The target is a DRBM domain-containing protein from Agaricomycetes.

Target sequence: MSSHYRMQLNNIVAQQRRALTYREVATGPKHDPLWTVAVYVNMVEFGRAVGKNLNATKEEAARQALALISQGY

Starting nanobody (VHH), numbered sequentially along the chain: QVQLAESGGGLVQPGGSLRLSCSASGGTEDFLGPGWYRQAPGKQRELVASIILFSNGYTNYADSVKGRFTISRDNVEKRVYLEMNNLKPEDTAVYYCNAVTVDGAYWGQGTQVTVSS

Folding the sequences together gives this model.
Amino acid sequence: MSSHYRMQLNNIVAQQRRALTYREVATGPKHDPLWTVAVYVNMVEFGRAVGKNLNATKEEAARQALALISQGY
Amino acid sequence: QVQLAESGGGLVQPGGSLRLSCSASGGTEDFLGPGWYRQAPGKQRELVASIILFSNGYTNYADSVKGRFTISRDNVEKRVYLEMNNLKPEDTAVYYCNAVTVDGAYWGQGTQVTVSS
């Protein structure tokens, strides 16, 4: 799971010579955090996800960014 | 199954204005990036305007429409709008709304805009 969307996103954004940044924020109890992950392409938010599993949340945010890029964004 | 429907097209004189509307039905998910495209006879479909769900005020416009067209969305009504001002004969085309989701892109049937004196 973790090697699908993030790896694809990294590759396409690098090929396009655009900057890629992830921002991760945890909220709630330290032992059971709720993660928010946002993905930025050239400083524009292309994806955002919320979840209990950080890696899965990163993958979903990357999936959203890929969907936009595939449509020419 | 998401279905998109455009409305608001028609015949207008140069310098006139139109407001296109796109409504979504059959689905429940928010769209990541709704947009408007157009296709003139004998030409390829081109981007007119697009917006990103997560970026307040981030929009992308074709150079030919900047300053004249405005894309906006109503998340409550699940509608996307294209305000077209100072229309020119070169804007004559079929206009399509589009919606991007994680599962793919969806397209409407198109609405004709004709700018002629």
């Amino acid at each position: 799971m973790s090697s699908h969307y993030r790896m694809q996103l990294n590759n396409i954004v690098a090929q396009q010579r655009r900057a890629l940044t992830y921002r991760e924020v945890a909220t709630g109890p330290k032992h059971d955090p709720l993660w928010t992950v946002a993905v930025y392409v050239n400083m524009v938010e292309f994806g955002r996800a919320v979840g209990k599993n950080l890696n899965a949340t990163k993958e979903e945010a990357a999936r959203q960014a890929l969907a936009l890029i595939s449509q020419g964004y | 199954q998401v279905q998109l429907a455009e409305s608001g097209g028609g015949l207008v004189q140069p310098g006139g204005s139109l407001r296109l509307s796109c409504s979504a039905s059959g689905g429940t998910e928010d769209f990541l990036g709704p947009g408007w495209y157009r296709q003139a006879p004998g030409k390829q479909r081109e981007l007119v305007a697009s917006i990103i769900l997560f970026s307040n005020g981030y929009t992308n416009y074709a150079d030919s429409v900047k300053g004249r067209f405005t894309i906006s969305r109503d998340n409550v009504e699940k509608r996307v709008y294209l305000e077209m001002n100072n229309l020119k004969p070169e804007d004559t085309a079929v206009y399509y709304c589009n919606a991007v989701t994680v599962d793919g892109a969806y397209w409407g049937q198109g609405t004709q805009v004709t700018v002629s004196s």

Every structure and outcome here reflects a computational prediction of the interface, and none was measured at the bench.

## Candidate 1: L32→Y

L32→Y, in the binder's CDR1, was expected to hurt. Neither this candidate nor the starting design settled into a reliable pose, so no contacts could explain the difference. The starting design remained the reference.

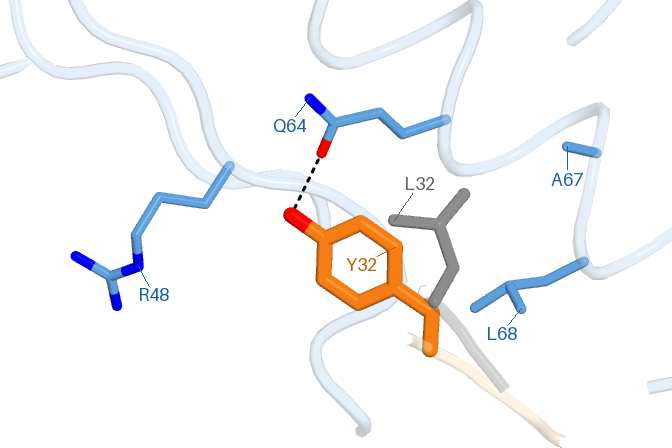
L32→Y near target R48, Q64, A67 and L68, with the old side chain in gray, the new one in orange and target residues in blue. In every panel, a dashed line is a polar contact in that particular model; only those that persist from model to model count as bonds in the text.

## Candidate 2: P34→M

P34→M, also in CDR1, had a strongly positive predicted effect. A well-defined pose appeared, with the backbone of M34 hydrogen-bonded to the target's terminal Y73. Proline restricts the backbone and lacks an amide hydrogen, so removing it may have let the loop fit the target. This became the reference.

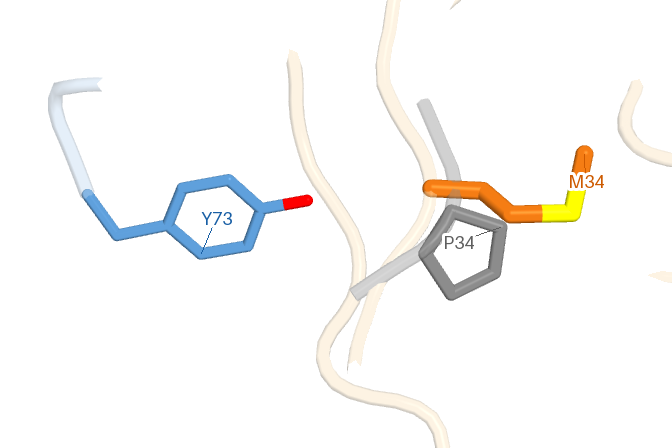
P34→M with target Y73.

## Candidate 3: L32→F and I52→V

Predicted affinity decreased sharply with L32→F and, in CDR2, I52→V. F32 lay against target Q64 and L68, as leucine had. I52 had reached target F46, L68 and Y73, whereas the shorter valine met V44 and F46. Losing that reach may have mattered, though neither mutation was isolated. New contacts from binder G35 and F54 did not compensate.

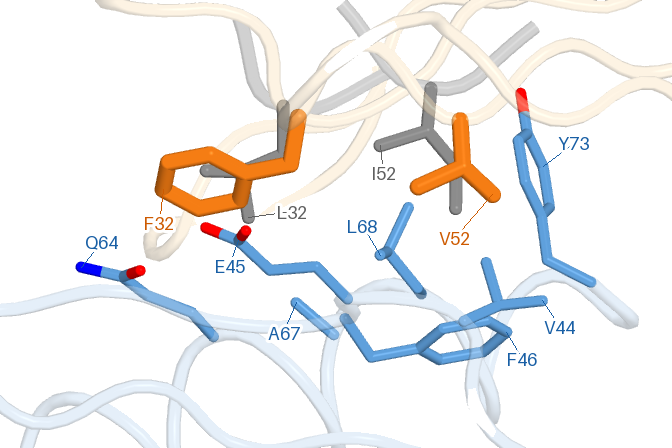
L32→F and I52→V among target V44, F46, Q64, L68 and Y73.

## Candidate 4: I52→L and N98→H

Pairing I52→L with N98→H in CDR3 left predicted affinity essentially unchanged. Leucine kept target F46 and L68 but released Y73. Histidine retained asparagine's hydrogen bond to target Q71, added one to Y73 and packed against both. Binder G35 and L47 also engaged Y73, while M34 let go. These exchanges may have balanced out, and neither mutation was kept.

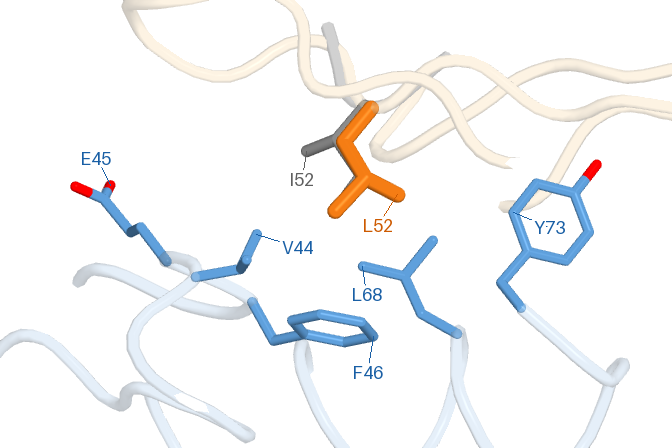
I52→L beside target F46, L68 and Y73.

## Candidate 5: M34→G and V102→T

The predicted effect of M34→G with V102→T in CDR3 was negative. Glycine preserved the backbone hydrogen bond to target Y73, and threonine sat against target R63 and Q64 like valine, so the contacts offered no explanation. A floppier CDR1 or a more polar residue 102 could have been responsible.

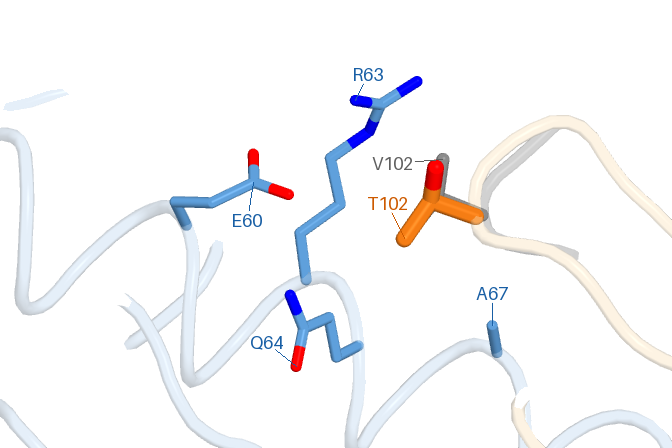
V102→T next to target R63 and Q64.

## Candidate 6: L32→W and Y58→P

L32→W together with Y58→P in CDR2 was expected to reduce affinity greatly. Tryptophan kept target Q64 but traded L68 for A67, while proline still touched target V44. Binder I52 lost target Y73 and V102 lost R63 and Q64, despite new hydrogen bonds to Y73 elsewhere. Either the bulky indole or a proline-distorted backbone might have shifted the binder.

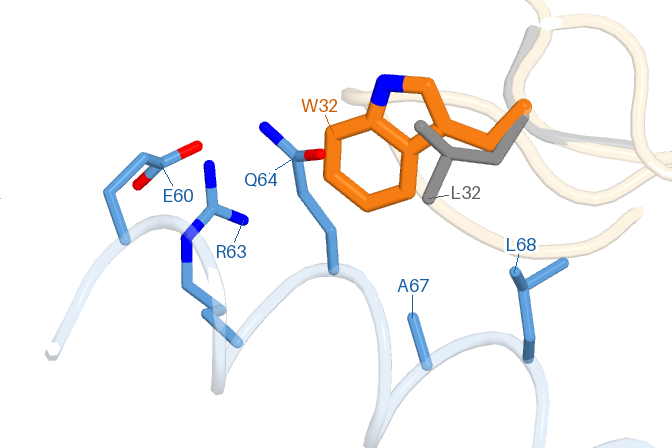
L32→W near target Q64, A67 and L68.

## Candidate 7: D30→S and G33→A

Predicted affinity increased with the CDR1 mutations D30→S and G33→A. Residue 30 had no persistent target contact in either form. G33 had only grazed target L68 and Y73, but alanine's methyl packed against Y73, making it the likelier, though unproven, contributor. Binder F54 also gained target R48. The improvement came despite losing the M34–Y73 and Y37–Q71 hydrogen bonds and the V100–A67 contact (binder residues first). Both mutations entered the reference.

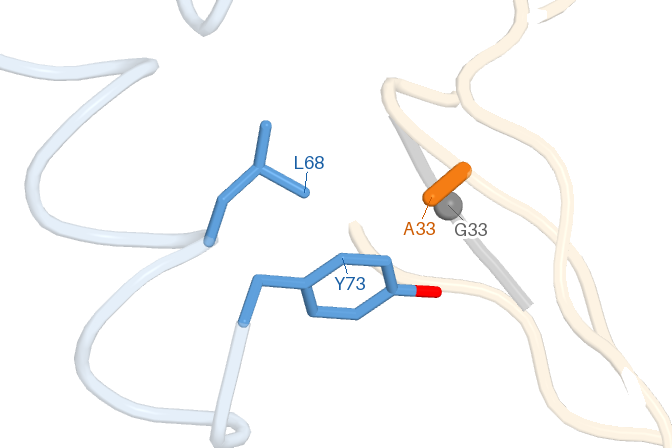
G33→A with target L68 and Y73.

## Candidate 8: E29→D

E29→D in CDR1 was predicted to make no real difference. Neither acid held a lasting contact with the target, so shortening the side chain presumably changed little at the interface. The reference kept E29.

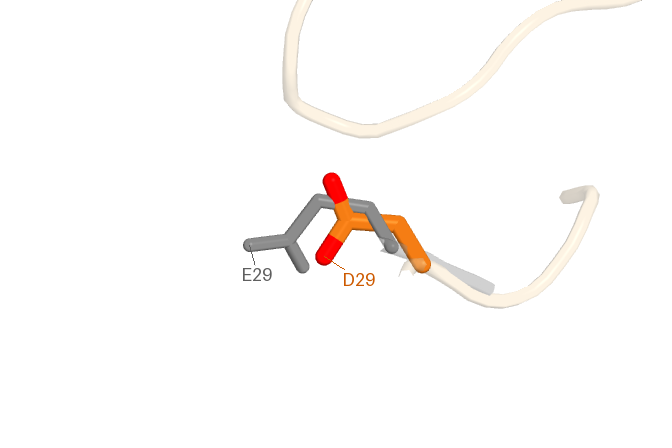
E29→D, with no target residue close enough to be drawn.

## Candidate 9: V102→A and G104→L

The CDR3 pair V102→A and G104→L was expected to hurt. Alanine only brushed target R63 and Q64, where valine had packed. Leucine gave up glycine's faint touch on target Q71 without finding another partner, and binder V100 lost target L68. Thinner packing along the target helix was a plausible cause.

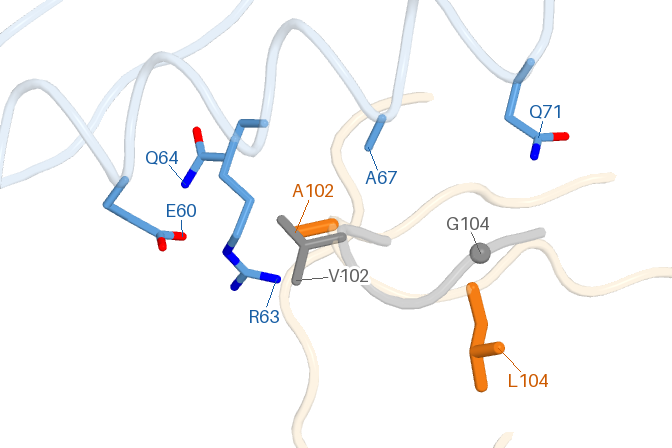
V102→A and G104→L facing target R63, Q64, A67 and Q71.

## Candidate 10: S55→D

S55→D in CDR2 was expected to enhance affinity. Serine had scarcely reached target E45, and aspartate placed a negative charge near that glutamate, which would ordinarily repel. The contacts therefore did not explain the gain, although longer-range attraction to target R48 was conceivable. D55 was carried into the reference.

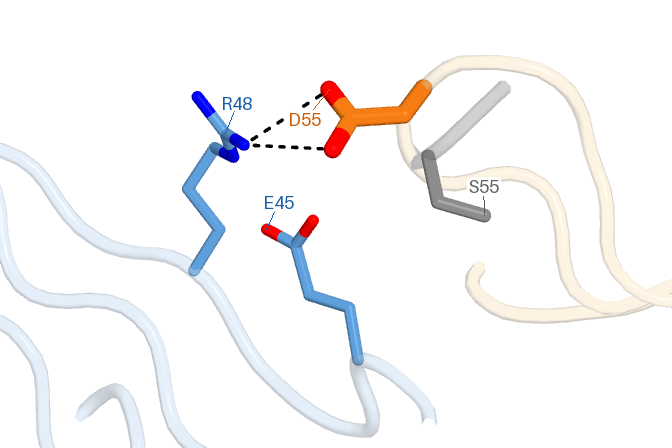
S55→D near target E45 and R48.

## Candidate 11: A33→Y

With A33→Y, predicted affinity fell steeply. Alanine had rested against target Y73, but the tyrosine variant had no dependable pose. The space there probably accommodated a methyl group but not an aromatic ring.

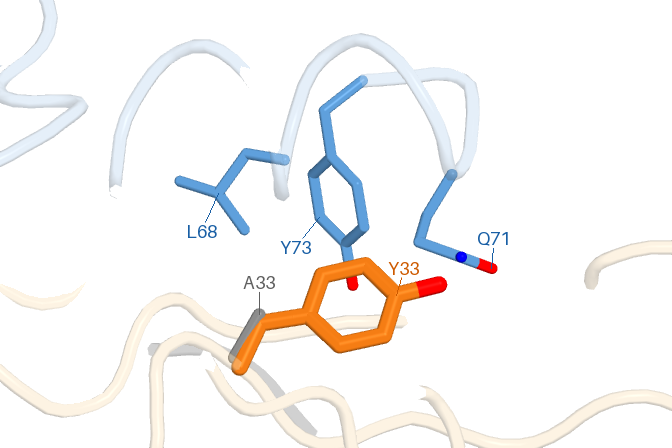
A33→Y laid onto the earlier design's pose, with target L68, Q71 and Y73.

## Candidate 12: V102→Q

V102→Q had a negative predicted effect. Glutamine stayed against target R63 and Q64 and even added a hydrogen bond to E60. That bond may not have repaid the cost of ordering and desolvating a flexible polar side chain. Valine, compact and nonpolar, seemed better suited to the aliphatic parts of these helix residues.

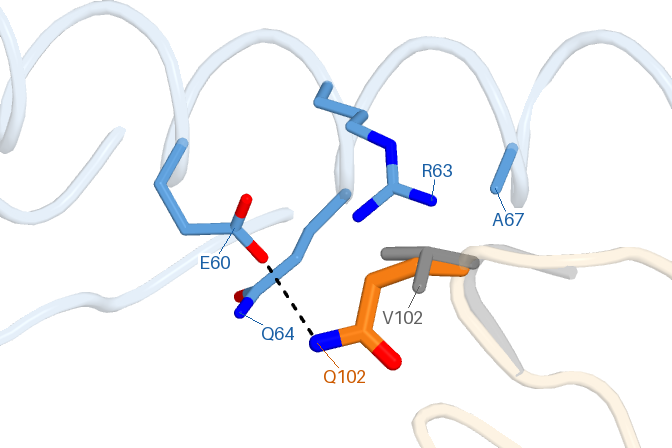
V102→Q with target E60, R63 and Q64.

## Candidate 13: I52→L and F54→T

Combining I52→L and F54→T in CDR2 decreased predicted affinity. This time leucine retained isoleucine's partners, target F46, L68 and Y73. F54 had covered the target strand from E45 to R48, whereas threonine packed only on F46 and hydrogen-bonded to the E45 backbone. Binder V100 also lost target L68. The missing ring was the likelier cause.

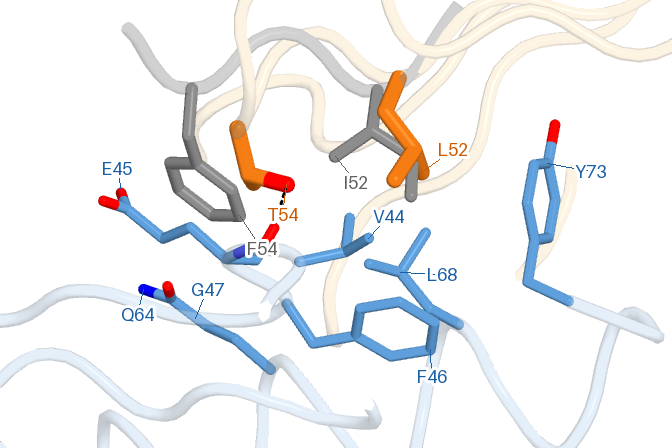
I52→L and F54→T among target E45, F46, G47, L68 and Y73.

## Candidate 14: A33→W

A33→W was expected to hurt severely. Alanine's contact with target Y73 gave way to a complex with no reliable pose. As with tyrosine, a large ring here probably crowded the interface.

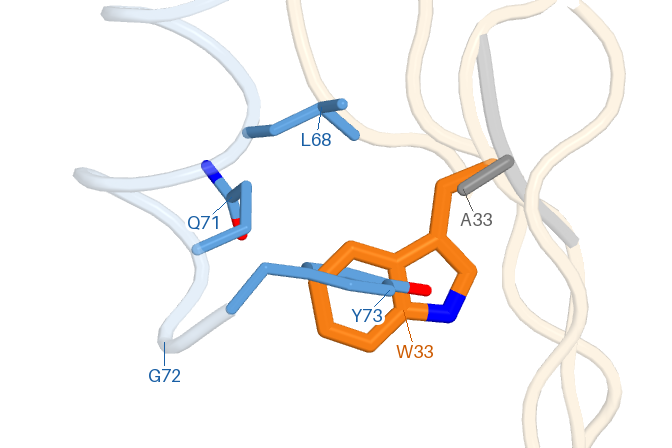
A33→W laid onto the earlier design's pose, with target L68, Q71, G72 and Y73.

## Candidate 15: I52→T

I52→T was expected to reduce affinity. Threonine kept target Y73 but lost F46 and L68. It branches like isoleucine but is shorter and polar, so it likely could not span this hydrophobic patch between strand and helix.

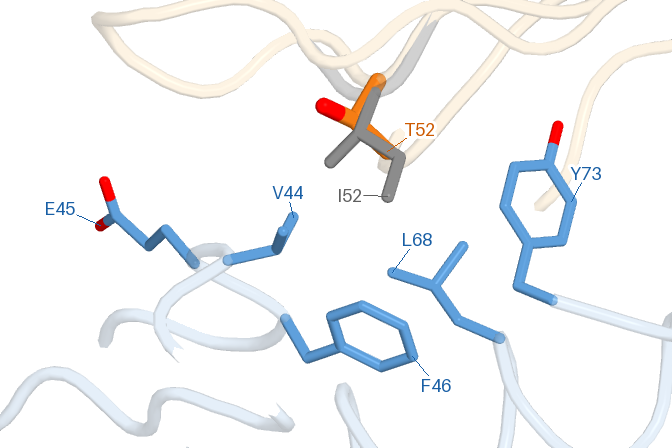
I52→T beside target F46, L68 and Y73.

## Candidate 16: F54→T

On its own, F54→T lowered predicted affinity. Threonine again hydrogen-bonded to the backbone of target E45, but phenylalanine's packing along E45, F46, G47 and R48 was gone. A broad, flat ring apparently suited this strand, where glycine leaves room, better than a small polar group did.

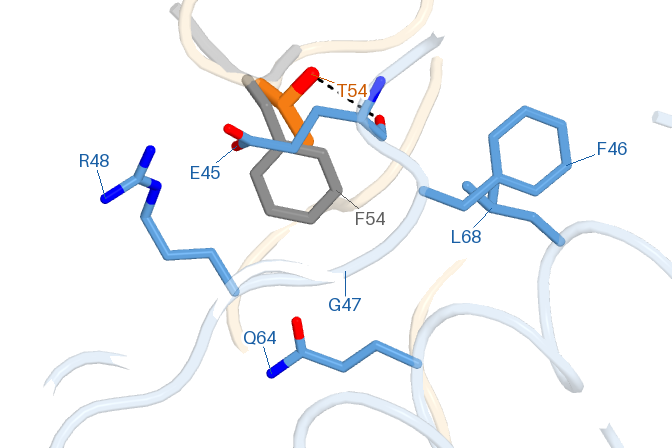
F54→T along target E45, F46, G47 and R48.

## Candidate 17: A33→G and A105→Q

The predicted effect was negative for A33→G with A105→Q in CDR3. Glycine again merely skimmed target L68 and Y73, and binder M34 regained its backbone hydrogen bond to Y73. Q105 kept alanine's packing on target Q71 and added a hydrogen bond to it. The lost methyl at 33 may have outweighed both bonds, but Q105 was not tested alone.

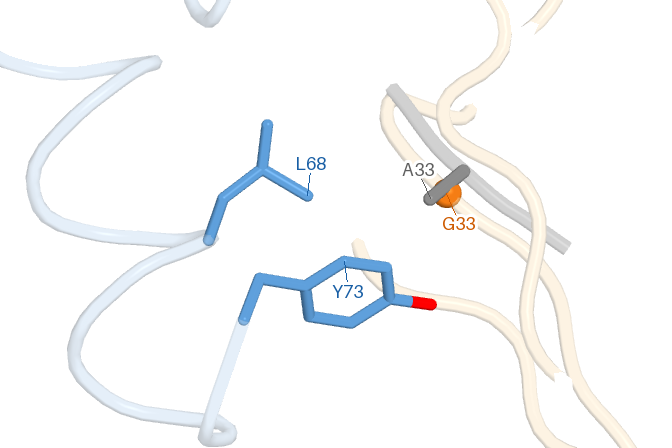
A33→G with target L68 and Y73.

## Candidate 18: A33→G and D55→G

Predicted affinity decreased with A33→G and D55→G. Residue 33 lost its packing on target Y73, while G55 removed the like-charge pairing and hardly touched target E45. The hydrogen bonds from binder M34 and Y37 returned, and F54 exchanged target R48 for L68. Both mutations removed residues from earlier favorable candidates, so either could have contributed.

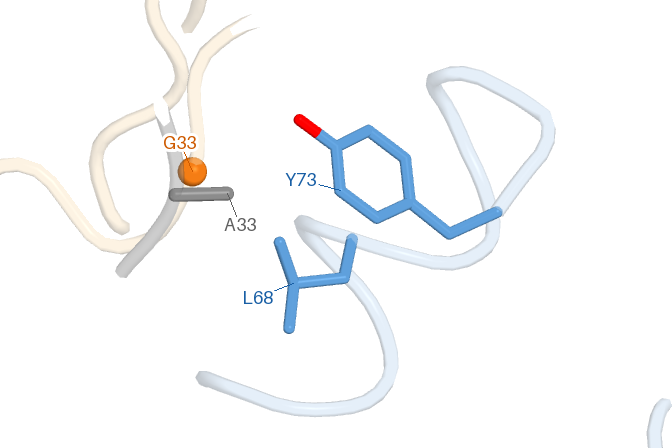
A33→G near target L68 and Y73.

## Candidate 19: I52→P and V100→L

I52→P with V100→L in CDR3 had a strongly negative predicted effect. I52 had packed against target F46, L68 and Y73, and V100 against L68 and Q71, but the variant had no trustworthy pose. Proline may have distorted CDR2, or leucine may have crowded the helix.

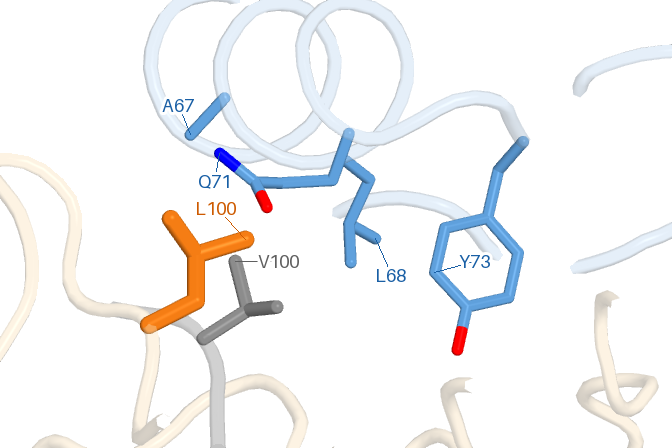
V100→L facing target A67, L68, Q71 and Y73.

## What the predictions favor

The best design was candidate 10, carrying D30→S, G33→A, P34→M and S55→D. It had a confidently modelled interface and far better predicted affinity than the start.

Final sequence: QVQLAESGGGLVQPGGSLRLSCSASGGTESFLAMGWYRQAPGKQRELVASIILFDNGYTNYADSVKGRFTISRDNVEKRVYLEMNNLKPEDTAVYYCNAVTVDGAYWGQGTQVTVSS

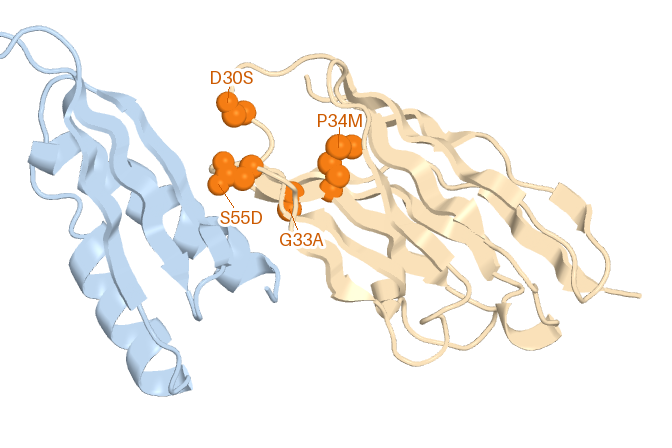
The whole final complex, with the target in pale blue, the binder in pale orange and side chains that differ from the start as orange spheres.

The predictions favored close nonpolar packing around target F46, L68 and Y73. On the binder, that meant isoleucine at 52 spanning the patch (leucine seemed tolerable), a small alanine at 33 against Y73, and phenylalanine at 54 along the E45–R48 strand. Binder S50 and Y58 added contacts with target Y73 and V44.

Along the target helix, compact aliphatic side chains were favored: binder L32 on Q64 and L68, V100 on L68 and Q71, V102 on R63 and Q64, and A105 on Q71. Binder D103 formed a salt bridge with target R63, though it was never varied. Methionine at 34 was strongly preferred to proline, and aspartate at 55 to serine despite neighboring target E45.

The predictions argued against aromatics at binder position 33 and probably 32, threonine at 52 or 54, and glutamine at 102. Proline at 52 or 58 appeared only in unfavorable pairs. Extra hydrogen bonds were no reliable guide, and those gained at the expense of packing did not improve predicted affinity.